Engineer: How does a binder grip a surface that mixes exposed aromatic rings with positively charged side chains? That is the problem posed by this site on an MmcQ/YjbR family DNA-binding protein from Alphaproteobacteria. Our binder is a nanobody, numbered sequentially along its chain.

Target: MWLRQQDHPSYSAAMSRQIVNAICRTFPGAEVSDPWGGGHDAWKVGGKMFACIGSTMPGVSVKTDSVETAQMLIDAGVGVRAPYFHRSWVNLPWSTSKDELRYRLAASYRLVRSGLTKTAQARLDPFE

Starting nanobody: QVQLQESGGGLVQAGGSLRLSCAASGRTSSLYNMGWFRQAPGKEREFVAAINVYDGDTYDADSVKGRFAISRDNAKNTVYLQMNSLKPEDTAVYYCAASKNPDSVMFPSDWAYWGQGTQVTVSS

Predicted structure:
């Protein structure tokens, strides 16, 4: 049991950032930029952000389907308030497992993609 | 299709206060956030404060937290920036901005509409 908990190691911030970016890169039409030049990775689909790695808070900010969901995740200790984002977003710390990161990034991507126009969604390869 | 007009800038002594106003006109029903950025000579435009036009939630940059307060008058499509305890480093052109992005206020690219700017100068 303890060995499986140690198999969720303290990744360095650089390794965790690489893991998040590798996951996001697999999503159809996902593009990354550093719009401020301050060490951010801002992931977008159809011009809309679904994930952001910032320089001032460790972790990745992702969208949830509601303010209530975000608050429930914060109360459960899954994430913390993402300070420059709407209250439906949470910041996932670098201690978050790779499987949890993948799940939350995919959920955020789906939410943002589903809010695009039909025309914009039709230009994207399918995603399940 | 949205126009923003700032007012209230000027010269003030350190420790003083100013109140900036920004009136929005045009097709304002698509806006989610209104806010303020500032730019000092030779520096990048930086976020100052924002307010969500539907729920009234506010956002403040760390550099102004506790000193500046953003507020809104929905009836007039106007936001205000109350600036207290002003410091010489607050000297900048202050830009009103409006966003159709419901999710983020952090980056200038999140904002679709910009005012012409109003100069704030804080003398020591």
């Amino acid at each position: 049991m303890w060995l499986r908990q140690q198999d969720h190691p303290s990744y360095s911030a650089a390794m965790s950032r690489q893991i998040v970016n590798a996951i996001c890169r697999t999503f159809p039409g996902a593009e990354v930029s550093d719009p401020w030049g301050g060490g951010h990775d801002a992931w977008k689909v159809g011009g809309k952000m679904f994930a952001c790695i910032g320089s001032t808070m460790p972790g990745v900010s992702v969208k949830t389907d509601s303010v209530e969901t975000a608050q429930m995740l914060i109360d459960a200790g899954v994430g913390v308030r993402a300070p420059y984002f709407h209250r439906s977003w949470v910041n996932l710390p670098w201690s978050t497992s790779k499987d949890e990161l993948r799940y939350r990034l995919a959920a955020s991507y789906r939410l943002v993609r589903s809010g695009l126009t039909k025309t914009a969604q039709a230009r994207l390869d399918p995603f399940e | 299709q949205v126009q923003l007009q700032e007012s209230g800038g000027g010269l003030v002594q350190a420790g003083g206060s100013l109140r900036l106003s920004c009136a929005a006109s045009g097709r304002t029903s698509s806006l989610y956030n209104m806010g303020w950025f500032r730019q000092a000579p030779g520096k990048e435009r930086e976020f100052v404060a924002a307010i969500n036009v539907y729920d009234g939630d506010t956002y403040d940059a760390d550099s102004v937290k506790g000193r500046f307060a953003i507020s809104r008058d929905n009836a007039k499509n106007t936001v205000y920036l109350q600036m207290n305890s002003l410091k010489p480093e607050d000297t900048a052109v202050y830009y009103c901005a409006a966003s159709k992005n419901p999710d983020s206020v952090m980056f200038p690219s999140d904002w679709a509409y910009w005012g012409q700017g109003t100069q704030v100068t804080v003398s020591s």

Analyst: Every structure and outcome here is a computational prediction, and none comes from an assay. Each mutant is built on the current lead and compared with it, beginning with the starting nanobody.

Engineer: Take binder tyrosine 59 to alanine and phenylalanine 107 to isoleucine. Tyr59, in CDR2, rests against target Tyr84; Phe107, in CDR3, nestles among target Pro35, Trp36, His40, Met49 and Cys52. What is the impact on binding?

Analyst: Strongly negative, most likely. No reliable pose emerges. Removing two rings probably strips away nonpolar contact, though their effects can't be separated.

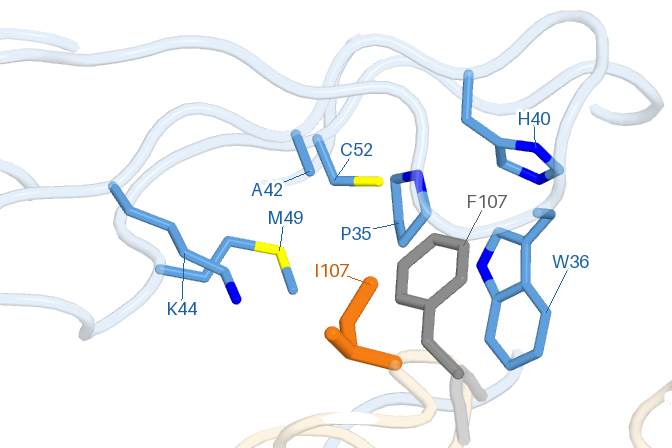
Phenylalanine 107 to isoleucine near target Pro35, Trp36 and Met49, with the old side chain gray, the new orange and target residues blue. Throughout, dashed lines are the polar contacts of just the one model drawn; the text counts only contacts that most of the models share.

Engineer: Now tyrosine 59 to threonine, phenylalanine 107 to tyrosine and aspartate 110 to phenylalanine. The first two have those same partners, and Asp110 grazes target Met49. Which way does binding move?

Analyst: Sharply downward in the prediction, with no dependable complex. A hydroxyl may suit Phe107's largely nonpolar surroundings poorly, but either other edit could be responsible.

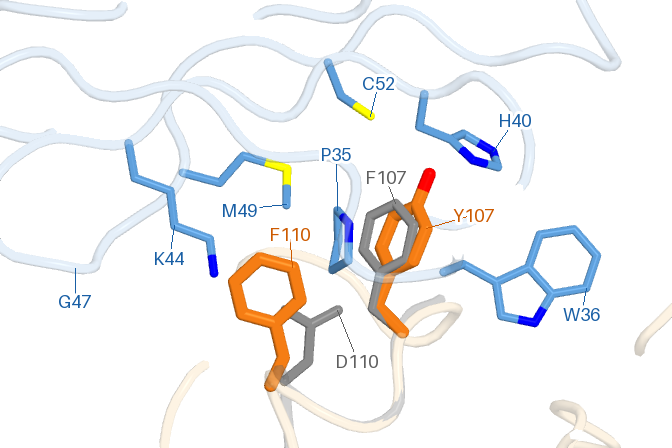
Phenylalanine 107 to tyrosine and aspartate 110 to phenylalanine, overlaid on the earlier pose near target Trp36 and Met49.

Engineer: Binder Asp103, in CDR3, packs against target Lys63 and Trp89, forming a salt bridge with the first and a hydrogen bond with the second, while its backbone bonds to target His86. Met106 touches target His40 and Tyr84. True or false: aspartate 103 to lysine with methionine 106 to isoleucine boosts affinity.

Analyst: False; predicted affinity plunges, and the binder's placement is uncertain. Lysine would plausibly repel target Lys63, although Ile106 may contribute.

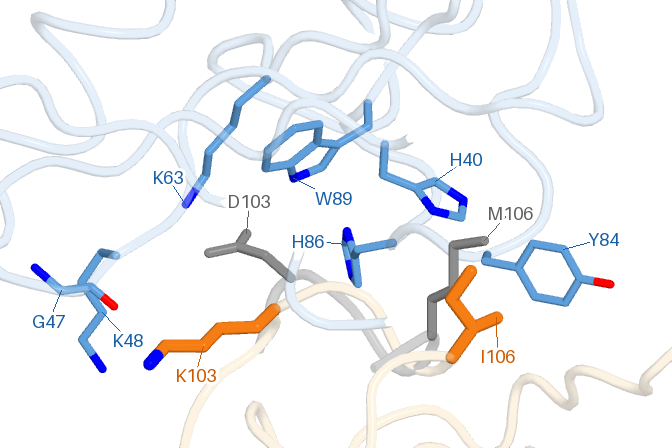
Aspartate 103 to lysine and methionine 106 to isoleucine, overlaid on the earlier pose near target Lys63 and Tyr84.

Engineer: Aspartate 103 to histidine alters that same network alone. True or false: binding changes very little.

Analyst: False; modelled binding deteriorates greatly, without a credible pose. This isolates the position, suggesting that a bulkier, mostly neutral ring cannot replace the carboxylate beside target Lys63.

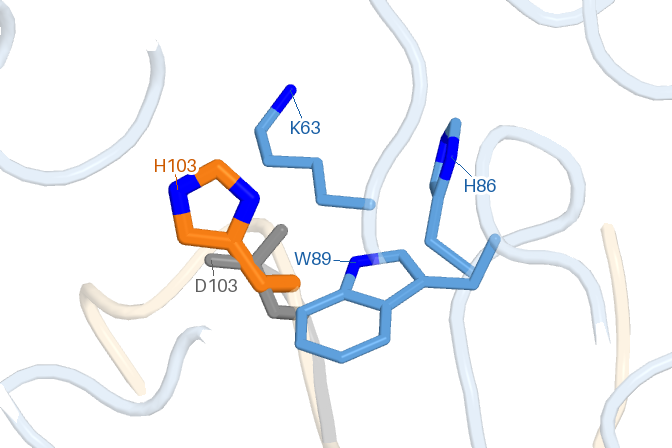
Aspartate 103 to histidine beside target Lys63, His86 and Trp89.

Engineer: Binder Pro102 only brushes target His86. Is proline 102 to arginine affinity-enhancing or affinity-reducing?

Analyst: Expected to be enhancing, and this becomes the current lead. Arg102 lies against target His86, though near the like-charged Lys63. The added packing, or a loop freed from proline's constraint, may outweigh that repulsion.

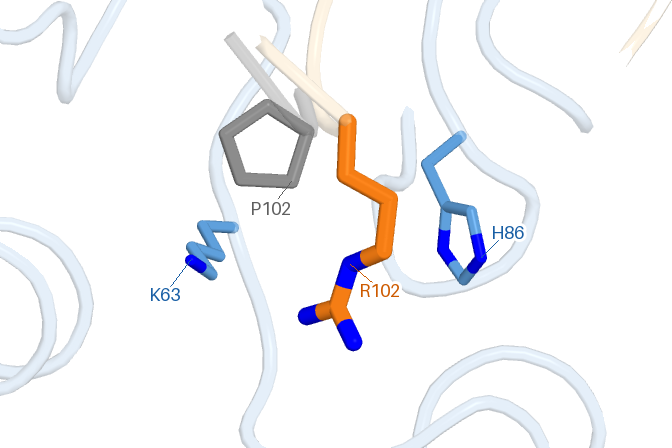
Proline 102 to arginine beside target Lys63 and His86.

Engineer: Consider asparagine 101 to aspartate and methionine 106 to lysine. Asn101 has no lasting partner; Met106 touches target His40 and Tyr84. Is that bad news for binding?

Analyst: No, the predicted news is neutral, so neither edit is kept. Asp101 forms a salt bridge with target Lys48, Lys106 keeps both partners and hydrogen-bonds to His40, and binder Tyr59 reaches target Phe85. Perhaps the new polar bonds merely repay the cost of shedding water.

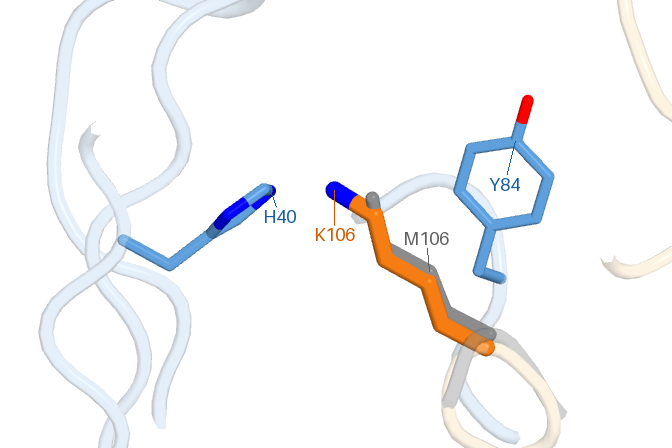
Methionine 106 to lysine beside target His40 and Tyr84.

Engineer: In CDR2, Asp57 forms a salt bridge with target Arg87, while Asp103 holds target Lys63, His86 and Trp89. How would you describe aspartate 57 to serine with aspartate 103 to asparagine?

Analyst: Very negative for binding, most likely. The complex has no trustworthy arrangement, plausibly because two attractions to the positive surface vanish together.

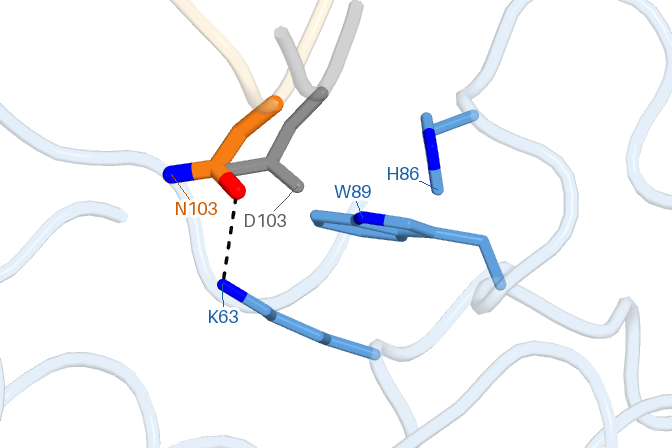
Aspartate 103 to asparagine near target Lys63, His86 and Trp89.

Engineer: Combine aspartate 103 to asparagine, at that same network, with tyrosine 59 to valine and proline 108 to tyrosine. Tyr59 meets target Tyr84, and Pro108 meets target Trp36. Which direction now?

Analyst: Downward: computed binding deteriorates. Asn103 hydrogen-bonds to all three partners but lacks the salt bridge. Val59 still reaches Tyr84, whereas Tyr108 only skims Trp36. Among other shifts, binder Arg102 leaves target His86 and Asp57 pairs with target Arg81. The missing charge is a plausible cause, though not isolated.

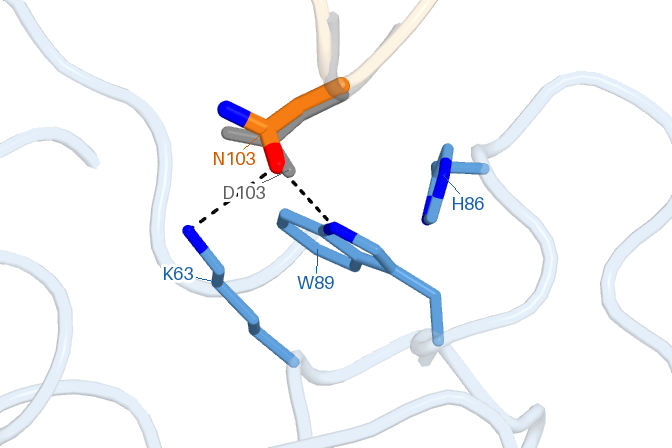
Aspartate 103 to asparagine with target Lys63, His86 and Trp89.

Engineer: Tyr54, in CDR2, has no stable target contact, and Met106 touches target His40 and Tyr84. True or false: tyrosine 54 to arginine with methionine 106 to lysine raises affinity.

Analyst: True, predicted affinity goes up, and both edits join the current lead. Arg54 also finds no steady partner, and Lys106 retains only Tyr84, so the contacts don't explain the gain. Lys106 also appears in the neutral mutant, and neither edit can claim the credit alone.

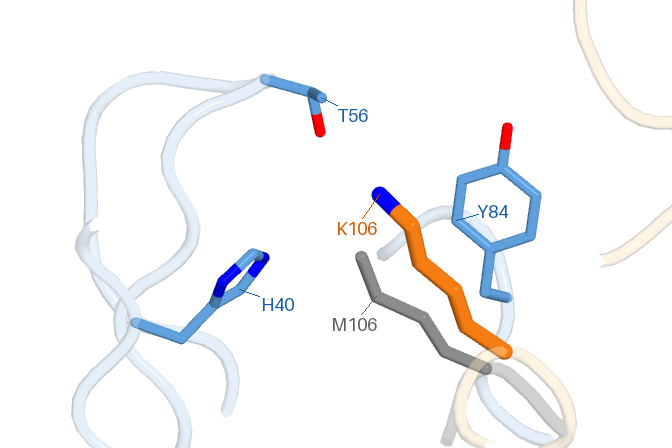
Methionine 106 to lysine near target His40, Thr56 and Tyr84.

Engineer: Try tyrosine 59 to phenylalanine, aspartate 103 to tyrosine and lysine 106 to leucine. Tyr59 and Lys106 lean on target Tyr84; Asp103 engages target Lys63, His86 and Trp89. True or false: little changes.

Analyst: False; binding is predicted to fall steeply, with no convincing pose. Trading the small acid for a ring echoes the histidine mutant, though the other edits may matter.

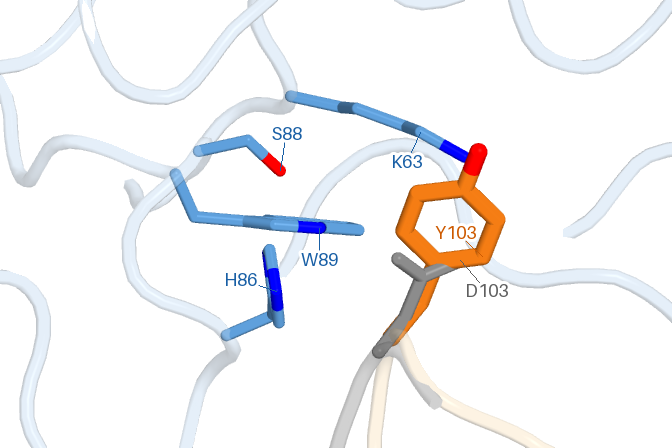
Aspartate 103 to tyrosine, overlaid on the earlier pose near target Lys63, His86 and Trp89.

Engineer: What about asparagine 33 to leucine, aspartate 55 to glutamate and proline 108 to glutamate? Asn33, in CDR1, has no regular partner. Asp55 now only grazes target His86 and Arg87, and Pro108 rests on target Trp36. Enhancing or reducing?

Analyst: Expected to be enhancing; all three enter the current lead. Glu55 hydrogen-bonds to His86 and forms a salt bridge with Arg87, while Leu33 and Glu108 make no steady contact. Binder Ser109 gains a hydrogen bond to target Lys44, and Arg102 no longer crowds target Lys63. Glutamate's extra reach at 55 may help, but the credit can't be divided.

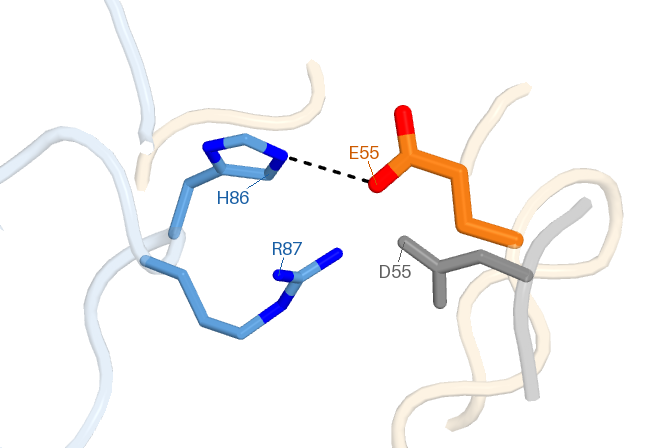
Aspartate 55 to glutamate beside target His86 and Arg87.

Engineer: Take tyrosine 59 to phenylalanine, serine 104 to glycine and phenylalanine 107 to leucine. Tyr59 contacts target Tyr84, Ser104 target Phe85, and Phe107 target Pro35, Trp36, Met49 and Cys52. Bad news?

Analyst: Yes, modelled binding suffers badly, and no clear pose forms. Glycine may loosen the loop, and leucine may fill the nonpolar patch less well than a flat ring.

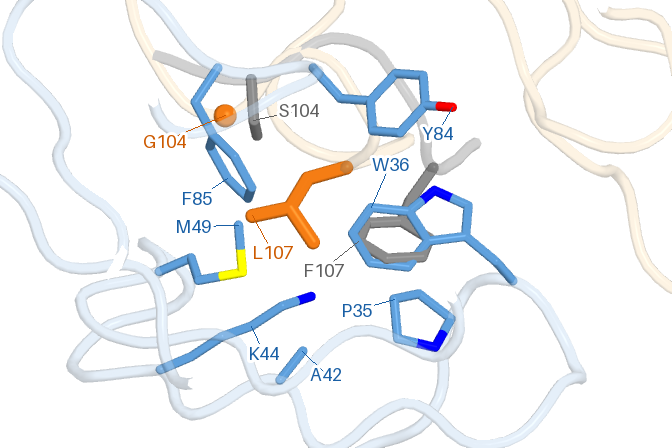
Phenylalanine 107 to leucine and serine 104 to glycine near target Trp36, Met49 and Phe85.

Engineer: Binder Asn52 lightly touches target His86, and Lys106 lies on target Tyr84. What is the impact of asparagine 52 to histidine with lysine 106 to tryptophan?

Analyst: Heavily negative, most likely. Trp106 touches both target Trp36 and Tyr84, and binder Asp110 pairs with target Lys44. However, His52 has no steady partner, binder Ser109 loses Lys44, and Arg102 approaches target Lys63 again. The added bulk may displace the loop, but these contacts don't fully explain so large a drop.

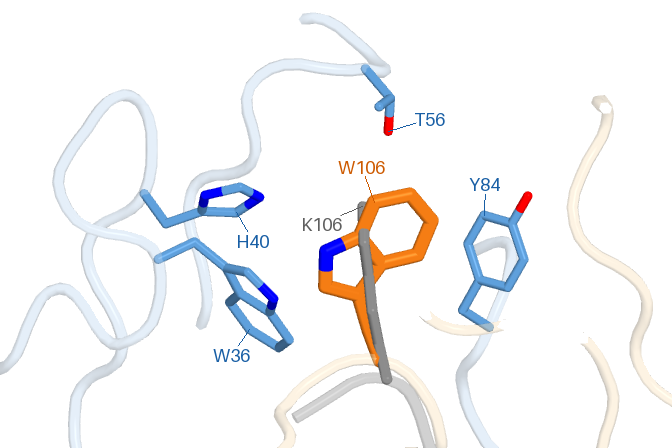
Lysine 106 to tryptophan near target Trp36, His40 and Tyr84.

Engineer: Binder Val105 packs against target Tyr84, and their backbones share a hydrogen bond. Where does valine 105 to proline send binding?

Analyst: Far downward, by prediction. Pro105 still touches Tyr84, but the backbone bond disappears. New contacts, including binder Asp62 with target Tyr84 and Asp110 with target Lys44, don't compensate. Proline lacks an amide hydrogen and restricts the backbone, either of which could break that bond.

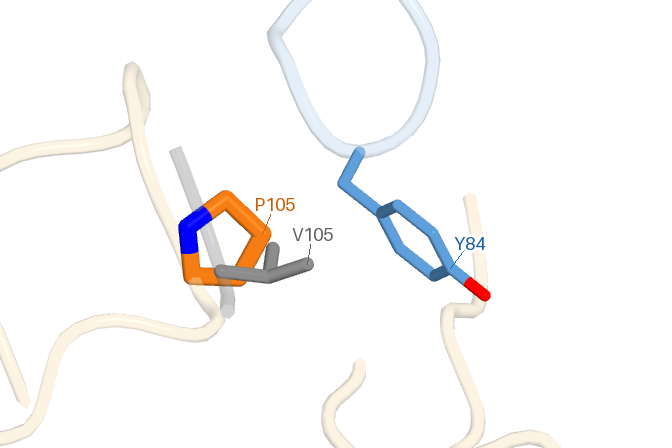
Valine 105 to proline beside target Tyr84.

Engineer: Consider tyrosine 59 to tryptophan, asparagine 101 to proline and valine 105 to leucine. Tyr59 and Val105 hold target Tyr84, and Asn101 skims target Lys48. True or false: affinity rises.

Analyst: False; computed affinity drops a long way, leaving the pose unresolved. Larger side chains may crowd Tyr84, or proline may distort CDR3.

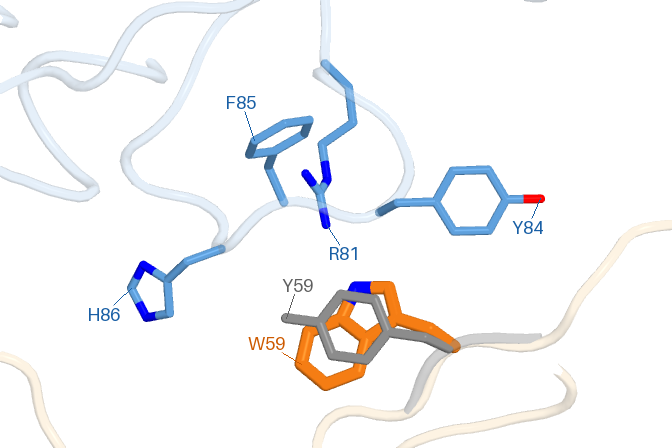
Tyrosine 59 to tryptophan, overlaid on the earlier pose near target Arg81, Tyr84 and Phe85.

Engineer: Now glutamate 55 to arginine, aspartate 57 to glutamate and serine 109 to isoleucine. Both acids pair with target Arg87, Glu55 also bonds to target His86, and Ser109 bonds to target Lys44. True or false: binding hardly changes.

Analyst: False; predicted binding deteriorates severely, with no reliable placement. Arg55 could repel Arg87, and isoleucine has no hydroxyl to offer Lys44, though neither effect is isolated.

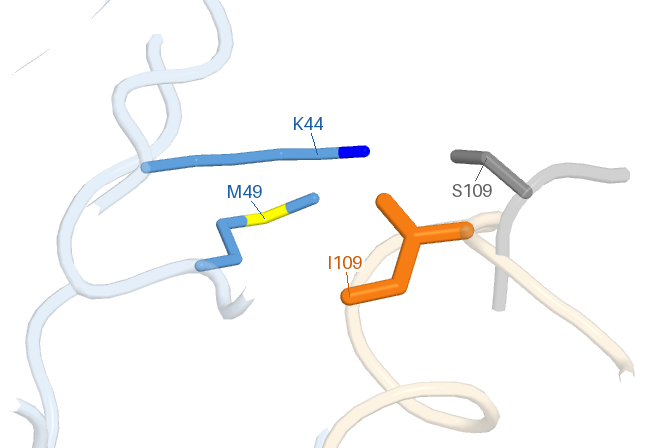
Serine 109 to isoleucine, overlaid on the earlier pose near target Lys44 and Met49.

Engineer: Take aspartate 57 to tyrosine, aspartate 103 to tryptophan and valine 105 to methionine. The acids pair with target Arg87 and Lys63 respectively, and Val105 holds target Tyr84. Enhancing or reducing?

Analyst: Expected to be strongly reducing, without a believable complex. Replacing both acids with large rings probably sacrifices charge pairing and fit together.

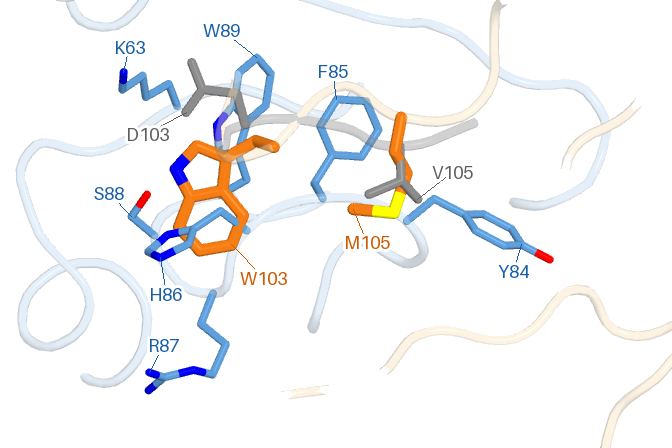
Aspartate 103 to tryptophan and valine 105 to methionine, overlaid on the earlier pose near target Lys63, Tyr84 and Trp89.

Engineer: Which design comes out best overall?

Analyst: The current lead, carrying Leu33, Arg54, Glu55, Arg102, Lys106 and Glu108. Its interface is confidently modelled, and its predicted binding is far better than the starting nanobody's.

Final nanobody: QVQLQESGGGLVQAGGSLRLSCAASGRTSSLYLMGWFRQAPGKEREFVAAINVREGDTYDADSVKGRFAISRDNAKNTVYLQMNSLKPEDTAVYYCAASKNRDSVKFESDWAYWGQGTQVTVSS

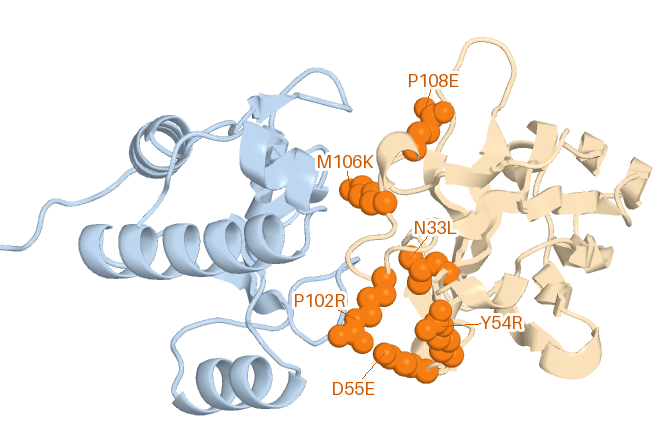
The final complex, with the target pale blue, the binder pale orange and side chains that differ from the start as orange spheres.

Engineer: So what does this target want from a binder?

Analyst: The predictions favor acids facing its positive residues: binder Asp103 at target Lys63 and Trp89, and Glu55 and Asp57 at target Arg87. They favor Val105, whose backbone bonds to target Tyr84, with binder Phe47, Tyr59 and Lys106 around that ring. Binder Arg102 suits target His86, and Ser109 offers a hydroxyl to target Lys44. Phe107 covers the nonpolar patch at target Trp36 and Met49, although it and Tyr59 are only ever edited alongside other positions.

Single edits give the clearest warnings: avoid histidine at 103 and proline at 105. Combined edits also argue against removing or reversing the interface's negative charges, and against adding bulk merely to gain contacts.